# Fitting a minibinder to an HPr family phosphocarrier protein

How can a small helical protein cover exposed hydrophobic side chains while accommodating the polar groups around them? That is the problem posed by this site on an HPr family phosphocarrier protein from Candidatus Egerieicola. Every structure and every effect on binding described here is a computational prediction, not a measurement.

Target sequence: MHRYQVLFKDTKDVSDFVNIAMEYSMDMDIVLQRQMVDGKSFLGIASLLSRYRSEPLCLACAEKNPEFERRITRFLAA

Starting binder, 67 residues: NPKLDRLLEQGDFPGARQEIFNYMKRLFAMDPENPVSDAEIQEPVDLVGDAIIEFDTRMARARAAAS

This is the structural model for those sequences.
Amino acid sequence: MHRYQVLFKDTKDVSDFVNIAMEYSMDMDIVLQRQMVDGKSFLGIASLLSRYRSEPLCLACAEKNPEFERRITRFLAA
Amino acid sequence: NPKLDRLLEQGDFPGARQEIFNYMKRLFAMDPENPVSDAEIQEPVDLVGDAIIEFDTRMARARAAAS
């Protein structure tokens, strides 16, 4: 499992991220505290963003994909 | 969420907002140490409801382009 810290400024960031994630078949989850949503679910991620504004989220990917990592670089918190 | 997708497709936006509300209540209940009141959810529901309409339109275009 490959983990990243991601930060979304608004729902447009979430939309952009989900559109990228939808291009890859690997399983992805986004986790905050005890809450977990599908990393390809706009509804799930936007819901977490709307309540926990400015909180970094944990993205967990089943595979390491350097192309995917490069495309999501602007969302990485660290 | 196929129920939400159908509500949006039908143009039933009050129904879609209710489904988003129900979803958020279920999601946030996964962390019982940080409960959320119905009043605290209302602004998030409005925000996500507006955004998901725009997002769903983008996904429909992408699906059509792939076919």

Each mutant is made from the running best, initially the starting binder, and compared with it.

## V48S

Binder V48, in helix 3, rests against target A46. What happens to predicted binding with serine here?

Result: It likely drops sharply. No reliable pose emerges, which suggests that a small polar group cannot replace valine's nonpolar packing.

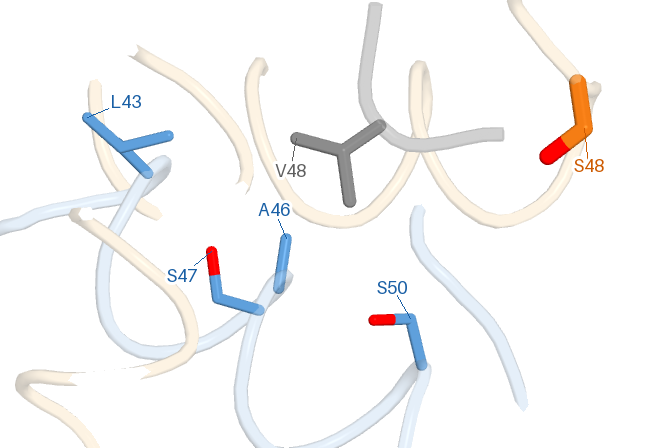
V48S overlaid on the earlier pose near target L43, A46, S47 and S50, with the old side chain gray, the new one orange and target residues blue. Here and below, any dashes link polar atoms that lie close in one sampled model; only those that persist from model to model count as bonds in the text.

## I52V

Binder I52, in helix 3, contacts target F42 and L43. How does the I52V mutant compare with the running best?

Result: It is predicted to bind more weakly. The pose changes, and valine reaches only L43. Isoleucine's extra carbon may be needed to span the hydrophobic pair.

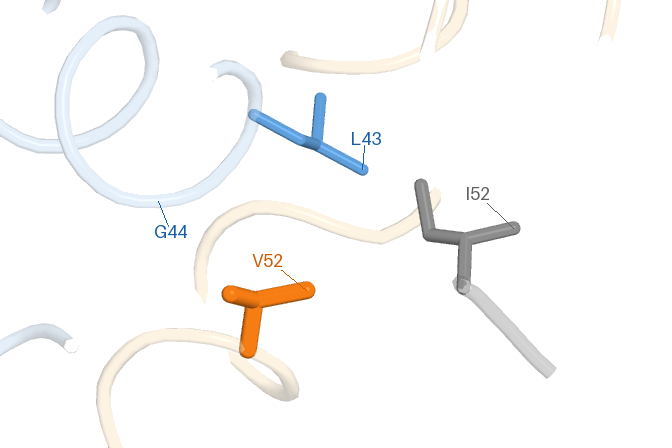
I52V near target L43 and G44, with the old binder overlaid on the new pose.

## V36I

Binder V36, in a loop, lies against target R51. Is V36I a neutral substitution?

Result: No, it is predicted to be highly beneficial, and it becomes the running best. Isoleucine still touches R51, perhaps covering its aliphatic stem better. Binder E40 gains a salt bridge to R51 and binder F28 adds target Q35 and L48, although binder E33 loses its salt bridge to target R34.

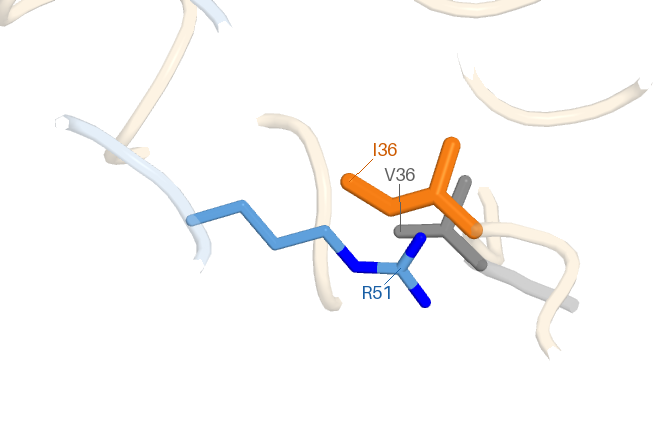
V36I beside target R51.

## V48Y

Tyrosine now replaces binder V48, the residue against target A46. Is this mutant a weaker or stronger partner?

Result: Weaker, according to the prediction. The ring leaves A46 for target T11, L49 and S50, and binder F28 shifts its contacts. Taken with serine, this suggests that the position suits a compact nonpolar side chain.

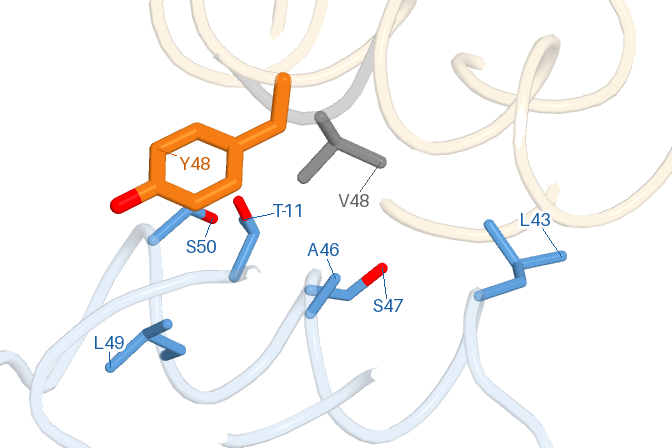
V48Y among target T11, L43, A46, S47, L49 and S50.

## P44F

Binder P44, in helix 3, touches target S50. How does P44F alter recognition of the target?

Result: Predicted recognition worsens greatly. Phenylalanine reaches target A46, S47 and S50, but binder V48 loses A46 and binder A51 loses target T11. The bulky ring probably displaces its neighbours along the helix.

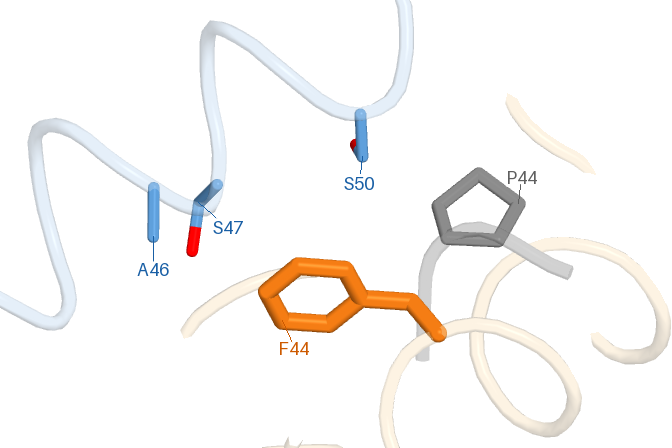
P44F beside target A46, S47 and S50.

## P44N

Asparagine is next in place of binder P44, against target S50. Would it make the binder better?

Result: Probably, yes; predicted binding improves, and P44N joins V36I in the running best. Asparagine packs against target S50 and R51 and hydrogen-bonds to S50 and the R51 backbone. A small amide seems to suit this polar edge, offering bonds that proline and phenylalanine side chains cannot. Binder D31 also gains a hydrogen bond to target Y52.

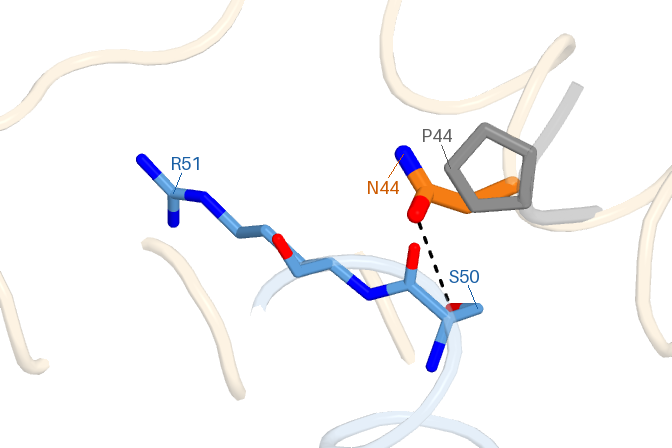
P44N beside target S50 and R51.

## M30Q

Binder M30, in helix 2, only grazes target Q33, R34 and Q35. What happens to binding in the M30Q mutant?

Result: It likely stays put, and the substitution is not kept. Glutamine brushes target R34, Q35 and M36, apparently too lightly for its polarity to matter.

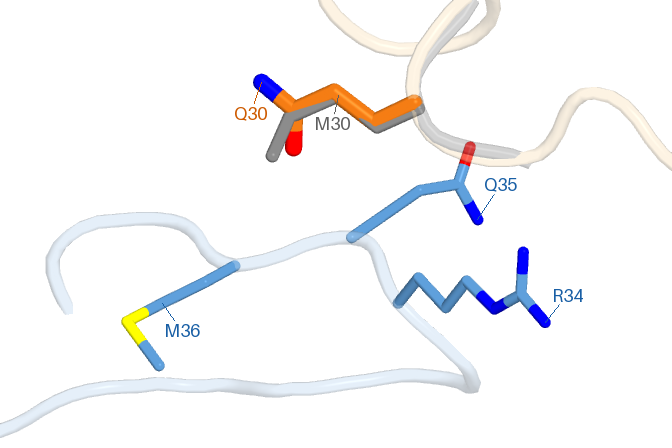
M30Q near target R34, Q35 and M36.

## F55L

Binder F55, in helix 3, sits against target S15, V18, N19 and F42. How does a leucine mutant compare with the running best?

Result: It is expected to bind far more weakly. The prediction settles on no dependable pose. Leucine is still hydrophobic, but probably lacks the ring's reach and flat surface.

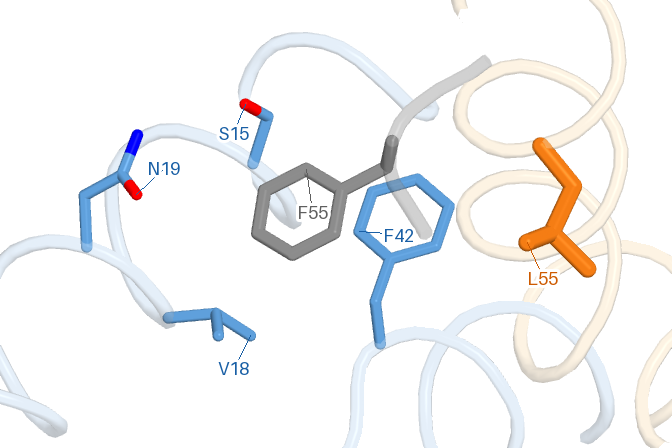
F55L overlaid on the earlier pose near target S15, V18, N19 and F42.

## Y23V

Binder Y23, in helix 2, covers target L43 and G44. Is Y23V neutral for binding?

Result: No, it is computed to be very detrimental. Valine keeps only L43, and the hydrogen bonds from binder N44 and D31 disappear. Glycine has no side chain, so reaching target G44 plausibly takes a large residue.

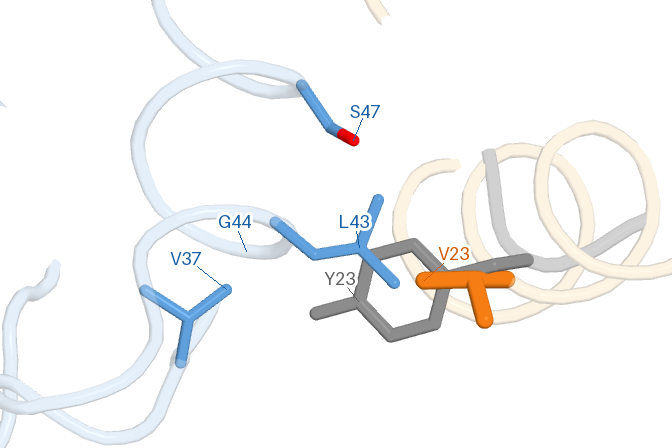
Y23V near target V37, L43, G44 and S47.

## L4M

Binder L4, in helix 1, makes only glancing contact with target L43. Is the L4M mutant a weaker or stronger partner?

Result: Much weaker, the prediction indicates. Methionine's contact is just as faint, so it does not explain the drop. Binder M24 and F28 both lose target S47, hinting that leucine helps position helix 2.

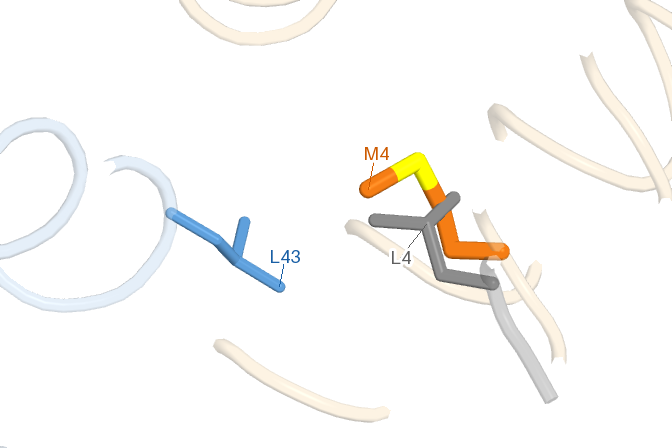
L4M near target L43.

## A51V

Binder A51, in helix 3, meets target T11 and F42. How does A51V alter recognition?

Result: Predicted recognition is essentially unchanged, so alanine stays. Valine keeps the same partners, while binder V48 loses target T11 and A46. Any gain from the added bulk may be offset by that loss.

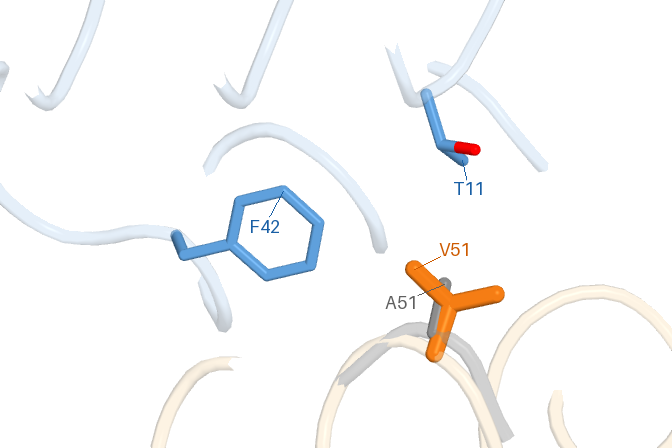
A51V beside target T11 and F42.

## K3I

Binder K3, in helix 1, has no lasting contact with the target. Would K3I make the binder better?

Result: Probably not; predicted binding looks unchanged, and lysine stays. Isoleucine makes no lasting contact either, so the target presumably does not sense the lost charge.

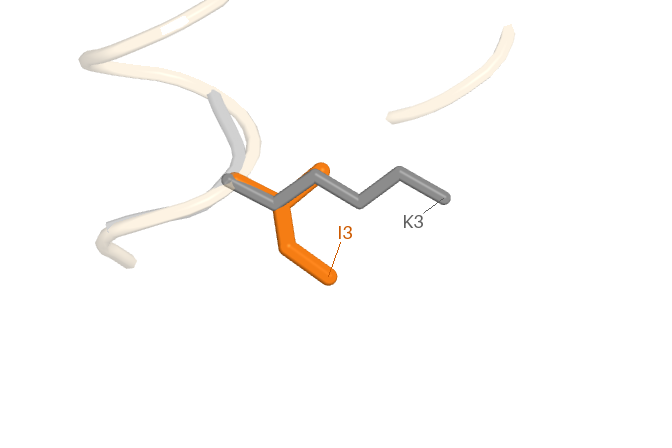
K3I, with no target residue close enough to draw.

## A60V

Binder A60, in helix 3, also lacks a persistent target contact. What happens to binding in the A60V mutant?

Result: It likely goes up, and the running best now carries V36I/P44N/A60V. Valine forms no persistent contact, so the interface does not explain the gain. An effect on the binder's own packing is possible.

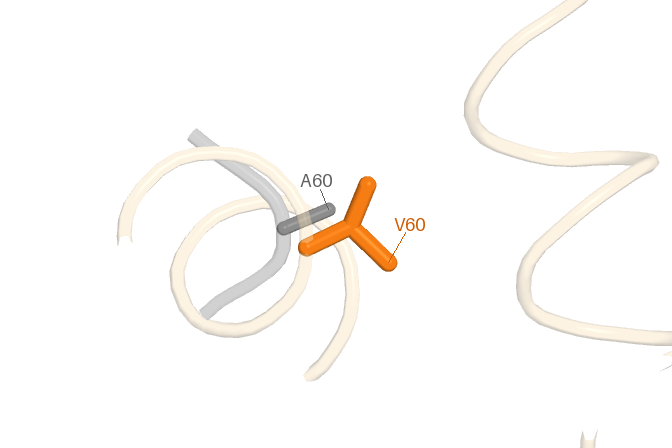
A60V, with no target residue close enough to draw.

## F55W

Tryptophan replaces binder F55, which contacts target S15, V18, N19 and F42. How does this mutant compare with the running best?

Result: Its predicted binding is far weaker. Tryptophan keeps S15 and F42 but loses V18 and N19, and binder N44 lets go of target R51. The double ring seems too large to seat properly.

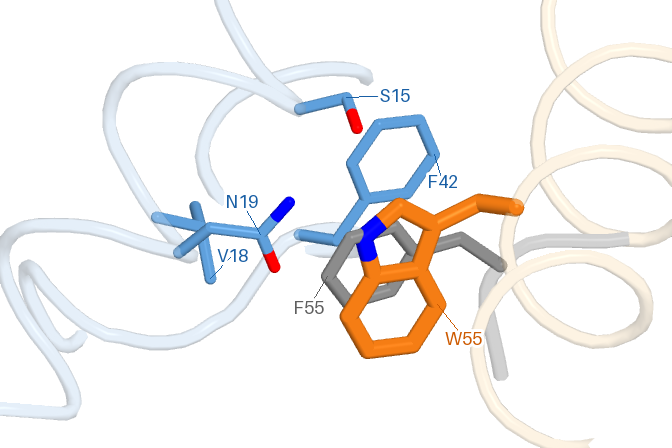
F55W near target S15, V18, N19 and F42.

## F55Y

Tyrosine takes the place of binder F55 against that same target patch. Is the substitution neutral?

Result: Yes, about neutral in the prediction, and phenylalanine stays. Tyrosine packs against target S15, V18 and F42 and hydrogen-bonds to N19, while binder M59 loses target M22. Considering leucine and tryptophan too, a six-membered aromatic ring appears to be what fits.

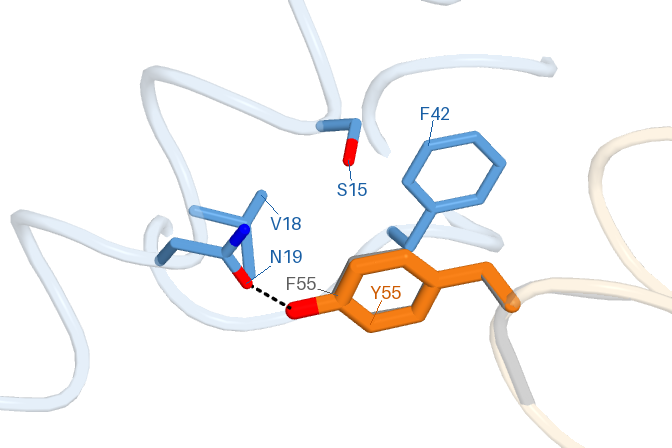
F55Y near target S15, V18, N19 and F42.

## D56E

Binder D56, in helix 3, lies at the fringe of target F42 and L43. Is the D56E mutant a weaker or stronger partner?

Result: Apparently neither, as computed, so aspartate stays. The longer glutamate hydrogen-bonds to the L43 backbone, but binder F55 loses target N19. The two effects may cancel.

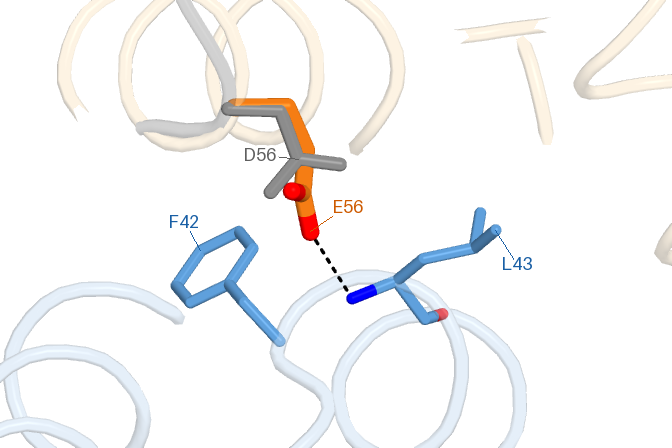
D56E beside target F42 and L43.

## What this target wants

The best design overall is V36I/P44N/A60V, predicted to bind far better than the starting binder and with a confidently modelled interface.

Final binder: NPKLDRLLEQGDFPGARQEIFNYMKRLFAMDPENPISDAEIQENVDLVGDAIIEFDTRMVRARAAAS

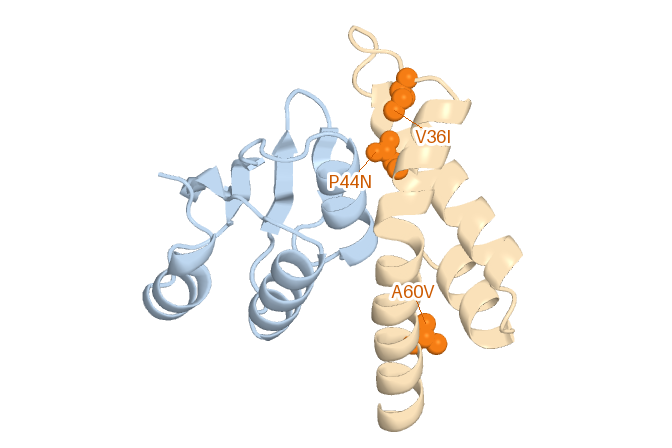
The final complex, with the target pale blue, the binder pale orange and the substituted side chains as orange spheres.

The predictions favor closely sized hydrophobic side chains along binder helix 3: valine at 48 against target A46, isoleucine at 52 across target F42 and L43, and phenylalanine or tyrosine at 55 against target V18 and F42. On helix 2, they favor the large Y23 over target L43 and G44. Binder M24, L27 and F28 extend that face, though they are untested.

Around target S50 and R51, the predictions favor isoleucine at binder position 36 for packing and asparagine at 44 for hydrogen bonding. Binder L4 and V60 are also preferred, despite little or no direct contact, while positions 3, 30, 51 and 56 tolerate the substitutions tried.

The changes to avoid, by these predictions, are shrinking binder residues 23, 48, 52 or 55, placing aromatic rings at 44 or 48, and using tryptophan at 55 or methionine at 4. A new contact appears to help only when the rest of the interface can accommodate it.